The site on this ecdysozoan fructose-bisphosphatase poses a mixed chemical problem. A binder must cover a largely nonpolar surface, including target residues M63, V64, P98, M99 and I102, while accommodating the charged and polar groups of R91, E95, Q105 and H126 around it.

Target sequence: MLDPSIGEFLLTDRDIKIPKRGKIYSINEGYEYSWDEAIREYVKSKKDPSQGKPYGARYVGSMVADVHRTLKYGGIFMYPATKDAPKGKLRLLYECIPMAYIMEQAGGLASTGSGRILDIVPENIHERSPIFLGSKEDVEDVLSIIKKHKK

The starting design is a 94-residue helical minibinder: YSSLGRDLFIFVSLLLLLVGSPDFERIIRRYIRLLRRIEDPEDRELARLMISLLESLLELSRIRRRKDPDDRERFRRILRRMFRRVEDWMWERD

All structures here are predictions, and every binding outcome is computed from their interfaces, not measured.

## Mutant 1

With S2->R, D7->R and S13->T, computed binding goes up. In the binder's first helix, D7 sits near the like charge of target E95, whereas R7 forms a salt bridge with it, despite lying close to target R91. T13 packs against target V64, and R2 has no stable contact. Relief of repulsion is a plausible cause, though no edit is isolated. This mutant becomes the parent sequence.

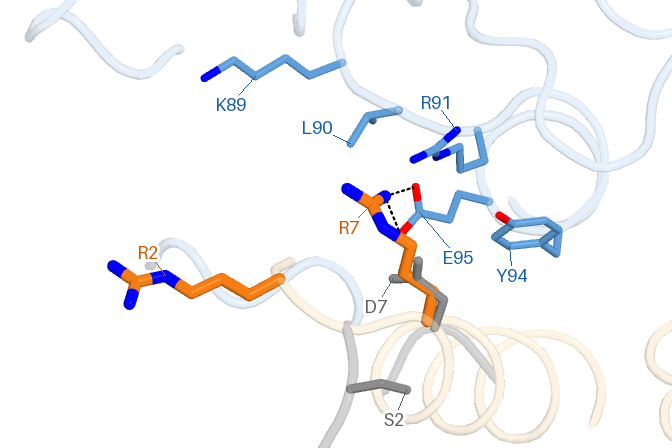
D7->R and S2->R near target R91, Y94 and E95, with old side chains gray, new ones orange and target residues blue. These views use one predicted model apiece and draw its polar contacts as dashes; the text counts only contacts that most of the models share.

## Mutant 2

I27->F and R64->A send computed binding sharply down. F27, in the second helix, adds target I97 to its contact with Y101. However, alanine at loop position 64 cannot keep arginine's hydrogen bonds to the backbone of target L10, L11 and T12. Binder S21 also loses its hydrogen bond to target Q105. Either loss could contribute.

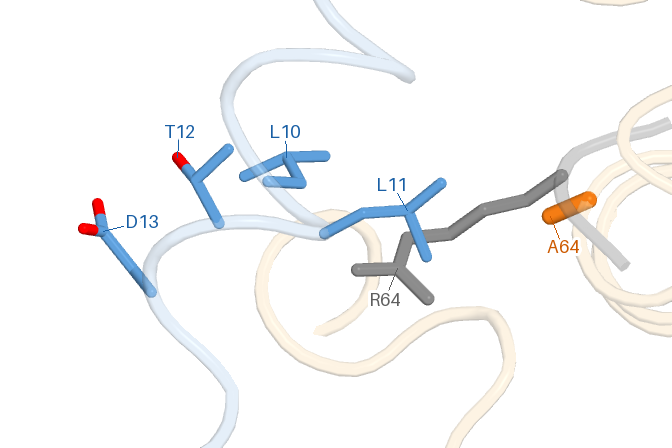
R64->A beside target L10, L11 and T12.

## Mutant 3

Computed binding goes far down with L18->F, D23->P and L34->Y. No reliable pose emerges, so the new contacts are unknown. In the parent sequence, binder L18 rests against target Y101, I102 and Q105, where a rigid ring may fit poorly. The two second-helix edits could also be responsible.

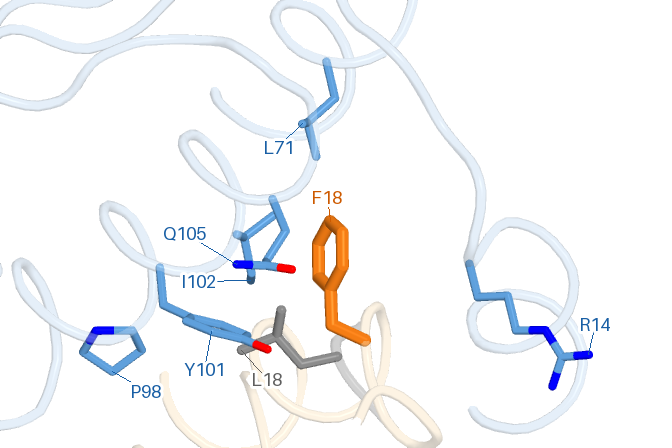
L18->F among target Y101, I102 and Q105.

## Mutant 4

The pair Y31->W and R76->E brings computed binding steeply down. Tryptophan retains the second helix's contact with target I97 and P98 but loses tyrosine's packing and backbone hydrogen bond at target L93. The S21 bond to target Q105 also disappears. Binder position 76 has no stable contact either way, which points tentatively to the missing hydroxyl.

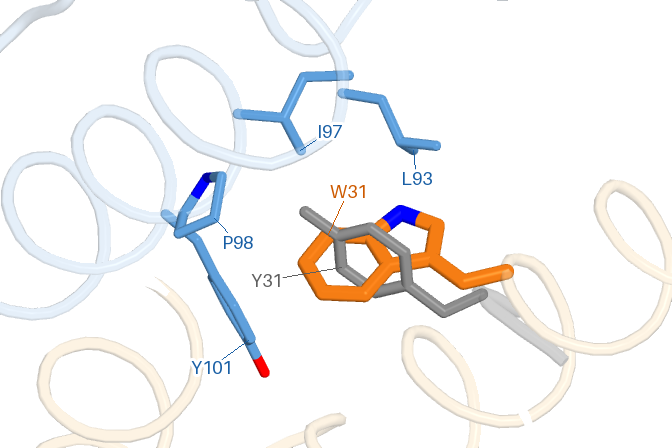
Y31->W against target L93, I97 and P98.

## Mutant 5

For L14->F with F75->H, computed binding goes down. F14 keeps the first helix on target P98, M99 and I102 and reaches M63, V64 and V67, but binder T13 leaves V64. In the fourth helix, the more polar H75 gives up packing against target L11. Broader contact at position 14 evidently does not guarantee a gain.

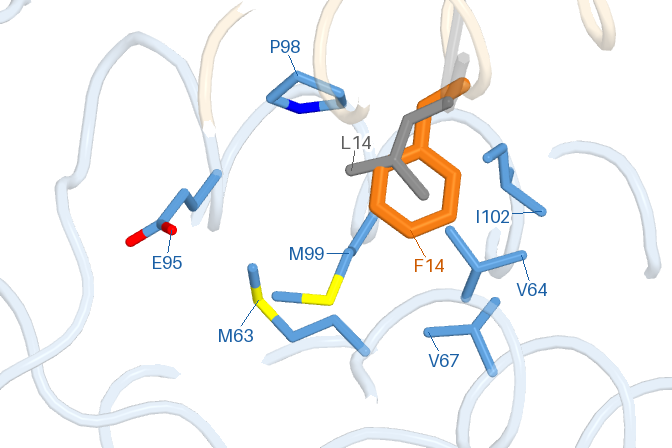
L14->F among target M63, V64, V67, P98, M99 and I102.

## Mutant 6

G20->Q and D43->N, both in binder loops, move computed binding up. Glutamine supplies a side chain that lies against target R14, where glycine has no stable contact. N43 preserves the hydrogen bond to target H126 without a negative charge, although packing on I125 lapses. The added contact may explain the gain. Both edits enter the parent sequence.

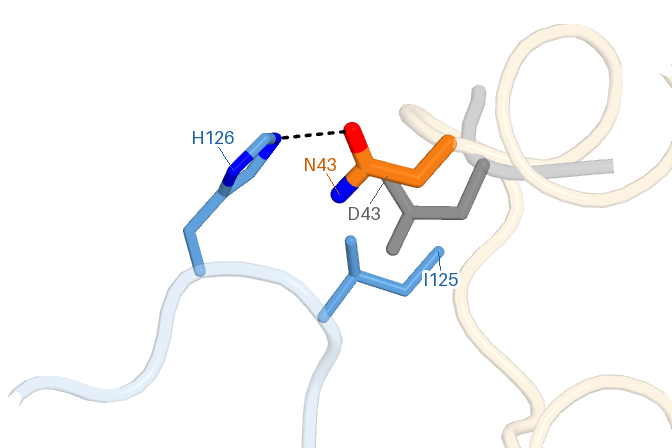
D43->N beside target I125 and H126.

## Mutant 7

L16->S with L46->Q drives computed binding far down. Binder position 16 has no stable contact before or after, and Q46, in the third helix, packs against target I125, which leucine only grazes. Binder R7 loses some packing against target E95. These small shifts explain little, and replacing two leucines with polar residues may instead destabilize the binder's helices.

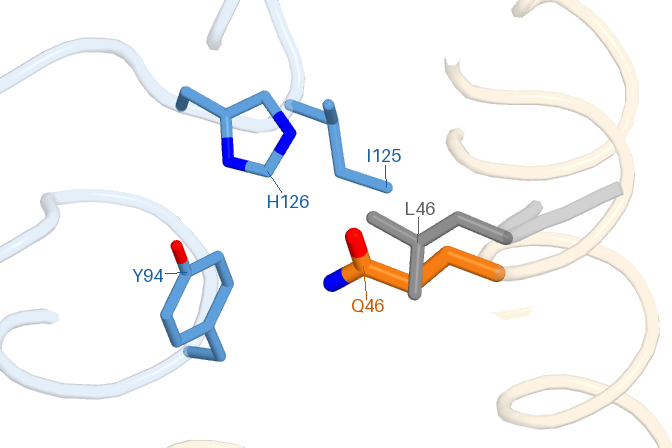
L46->Q near target Y94, I125 and H126.

## Mutant 8

Computed binding drops heavily with L14->Y, L15->Y and L79->Y, and the complex cannot be modelled with confidence. In the parent sequence, L14 occupies the nonpolar patch formed by target V64, P98, M99 and I102, L15 brushes target P98, and L79 contacts target L2. Bulky, hydroxyl-bearing rings may crowd these positions.

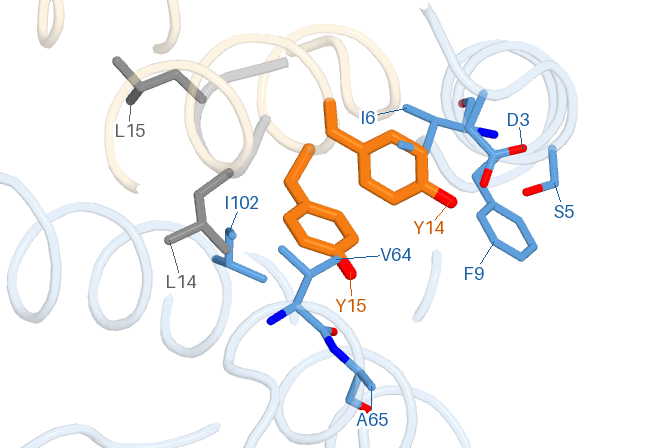
L14->Y and L15->Y overlaid on the parent sequence's pose, with target I6, F9, V64 and I102.

## Mutant 9

Combining R7->Y and L18->F takes computed binding a long way down, leaving no dependable pose. Tyrosine cannot form R7's salt bridge to target E95. L18->F also appears in mutant 3, with the same result, which casts suspicion on that edit without isolating it.

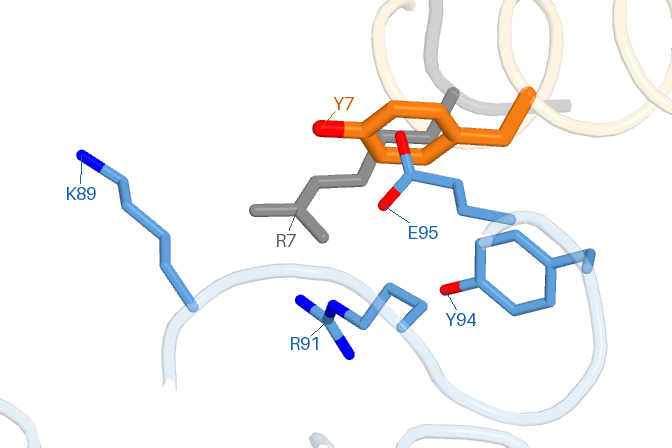
R7->Y near target R91, Y94 and E95.

## Mutant 10

With I10->Y, L16->P and S21->T, computed binding goes down greatly. The placement of the binder is uncertain. In the parent sequence, I10 contacts target M63 and S21 hydrogen-bonds to target Q105. Both could be disturbed, and proline at position 16 probably disrupts the first helix by removing a backbone hydrogen-bond donor.

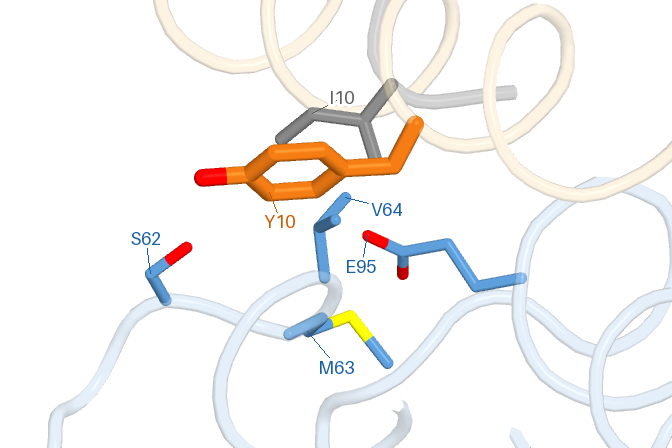
I10->Y beside target M63 and V64.

## Mutant 11

Y1->F, L14->D and L16->I push computed binding sharply down. D14 still touches target P98 and M99 but no longer reaches V64 or I102, and binder I10 and T13 lose their packing on target M63 and V64. Binder positions 1 and 16 make no stable contact. Burying a short, charged side chain in a nonpolar patch is the likeliest cost.

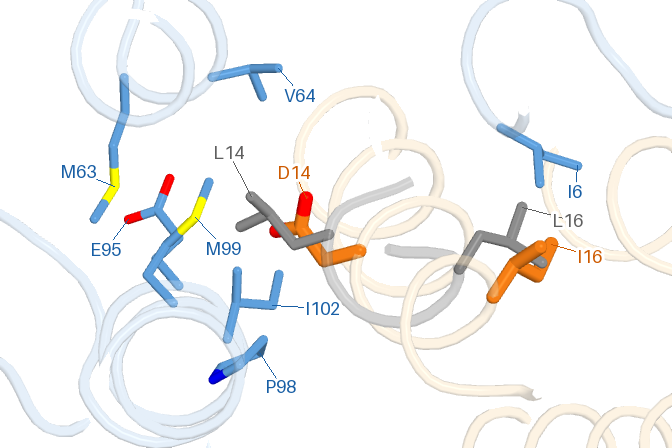
L14->D and L16->I with target V64, P98, M99 and I102.

## Mutant 12

A large fall in computed binding follows R7->P and F11->V. No trustworthy pose is available. Proline removes the charge that pairs with target E95 and may distort the first helix, while valine is probably too small to span target Y94 and P98 as F11 does.

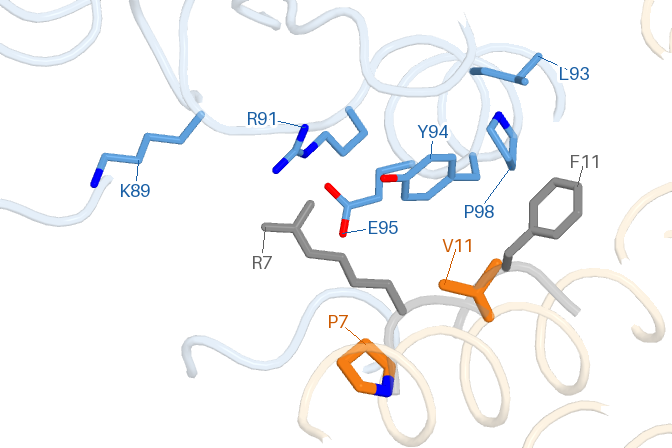
R7->P and F11->V overlaid on the parent sequence's pose, near target Y94, E95 and P98.

## Mutant 13

R2->E, L4->A and L15->T leave computed binding far down. Alanine loses L4's packing against target Y94 and H126, while T15 gains contact with target P98. Binder position 2 has no stable partner in either form, though its charge reverses. The lost packing at the start of the first helix is the most visible explanation.

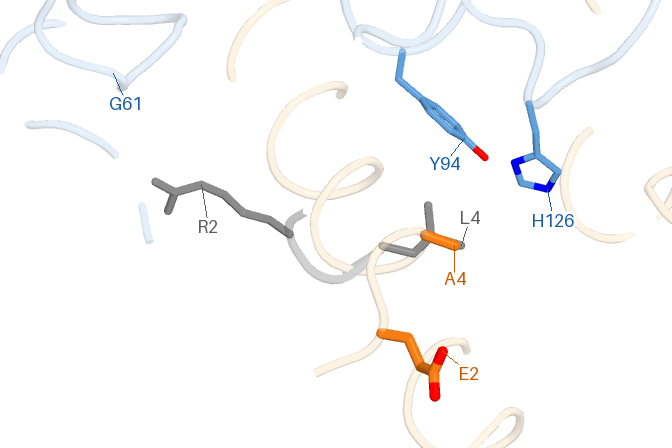
L4->A and R2->E with target Y94 and H126.

## Mutant 14

With I10->D and L17->M, computed binding goes up. D10 keeps contact with target M63 and adds V64. The longer, flexible M17 retains target I102 and extends to target L10. Wider coverage by the first helix may account for the gain, although these contacts do not explain why aspartate is tolerated beside nonpolar residues. The parent sequence takes both edits.

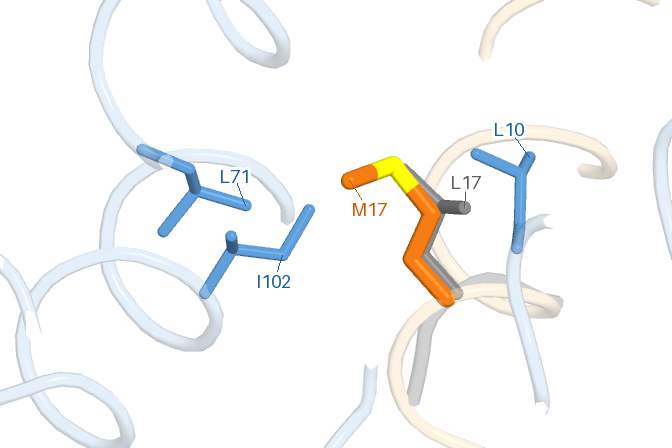
L17->M among target L10, L71 and I102.

## Mutant 15

Computed binding is essentially unchanged by L4->V, R6->D and M50->L. V4 keeps target H126 but loses Y94, as does L50 in the third helix, and D6 makes no stable contact. Binder L8 now packs against target Y94, perhaps compensating. The edits are not carried forward.

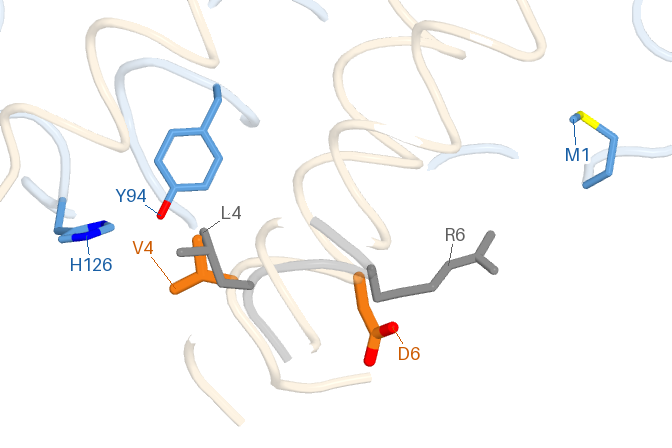
L4->V and R6->D with target M1, Y94 and H126.

## Mutant 16

The third-helix edits L46->H, A47->E and M50->L bring computed binding down. H46 packs against target I125, E47 only skims it, and L50 again leaves target Y94. Because M50->L also occurs in the neutral mutant 15, the polar replacements are more suspect. As in mutant 7, closer contact from a polar residue at position 46 accompanies a loss.

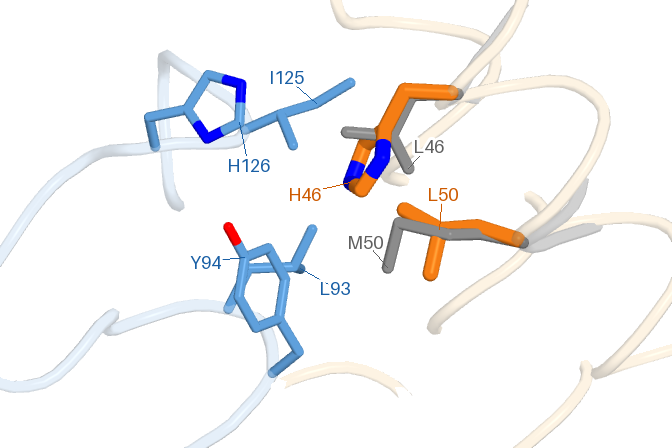
L46->H and M50->L near target L93, Y94, I125 and H126.

## Mutant 17

L4->V together with L18->G sends computed binding far down. Glycine forms a backbone hydrogen bond to target Y101 but surrenders leucine's packing against Y101, I102 and Q105, and it tends to weaken helices. V4 keeps only target H126, as in mutant 15, so L18->G is the more probable cause.

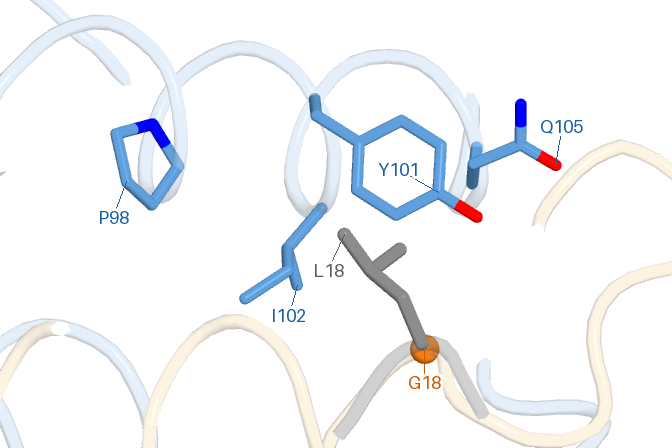
L18->G beside target Y101, I102 and Q105.

## Mutant 18

Computed binding goes down with D23->N and I27->F. In the second helix, N23 just reaches target Y101, and F27 adds contact with target I97. Binder S21 loses its hydrogen bond to target Q105, as in mutant 2, suggesting that the larger ring shifts the neighboring loop.

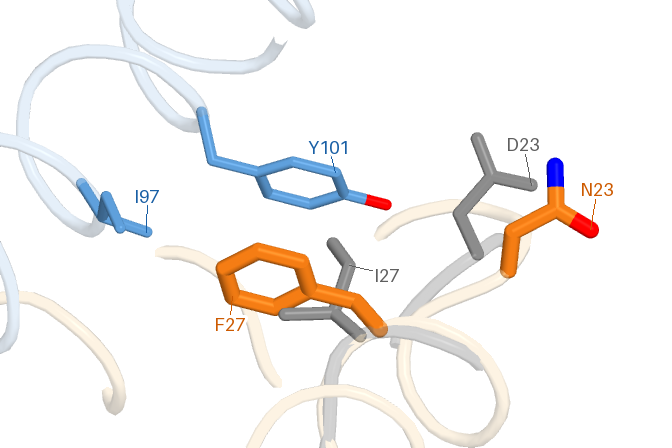
I27->F and D23->N beside target I97 and Y101.

## What the predictions favor

The best design is mutant 14, which carries S2->R, D7->R, I10->D, S13->T, L17->M, G20->Q and D43->N. Its interface is predicted with confidence, and its computed binding is far above that of the starting design.

Final sequence: YRSLGRRLFDFVTLLLMLVQSPDFERIIRRYIRLLRRIEDPENRELARLMISLLESLLELSRIRRRKDPDDRERFRRILRRMFRRVEDWMWERD

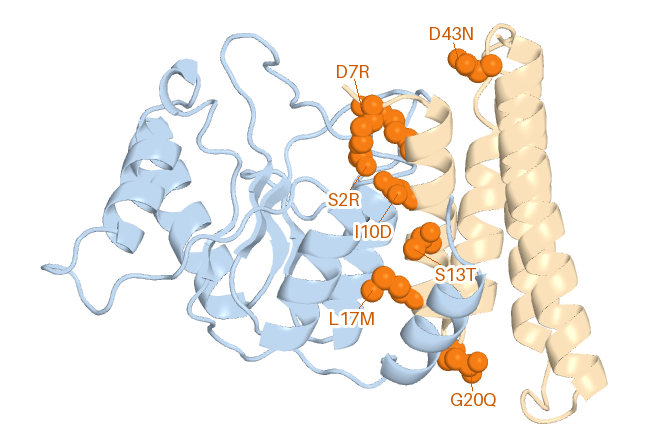
The final complex, with the target pale blue, the binder pale orange and side chains that differ from the start as orange spheres.

The predictions favor a first helix that covers the target's nonpolar patch with side chains of moderate size: leucine at binder positions 14 and 18, methionine at 17 and threonine at 13, with aspartate accepted at 10. Binder F11 and Y31 supply aromatic packing around target P98, and position 4 appears to need more bulk than alanine.

At the rim, the models favor positive charge near target E95, which forms salt bridges with both R2 and R7 in the final design. They also favor keeping the hydrogen bonds from binder Y31 to the target L93 backbone, from S21 to target Q105 and from N43 to target H126.

Computed binding is lower in mutants with rings at binder positions 14, 18 or 27, charge at 14, glycine at 18, polar residues at 46 or proline within a helix. These are best avoided, although each was tested only alongside other edits.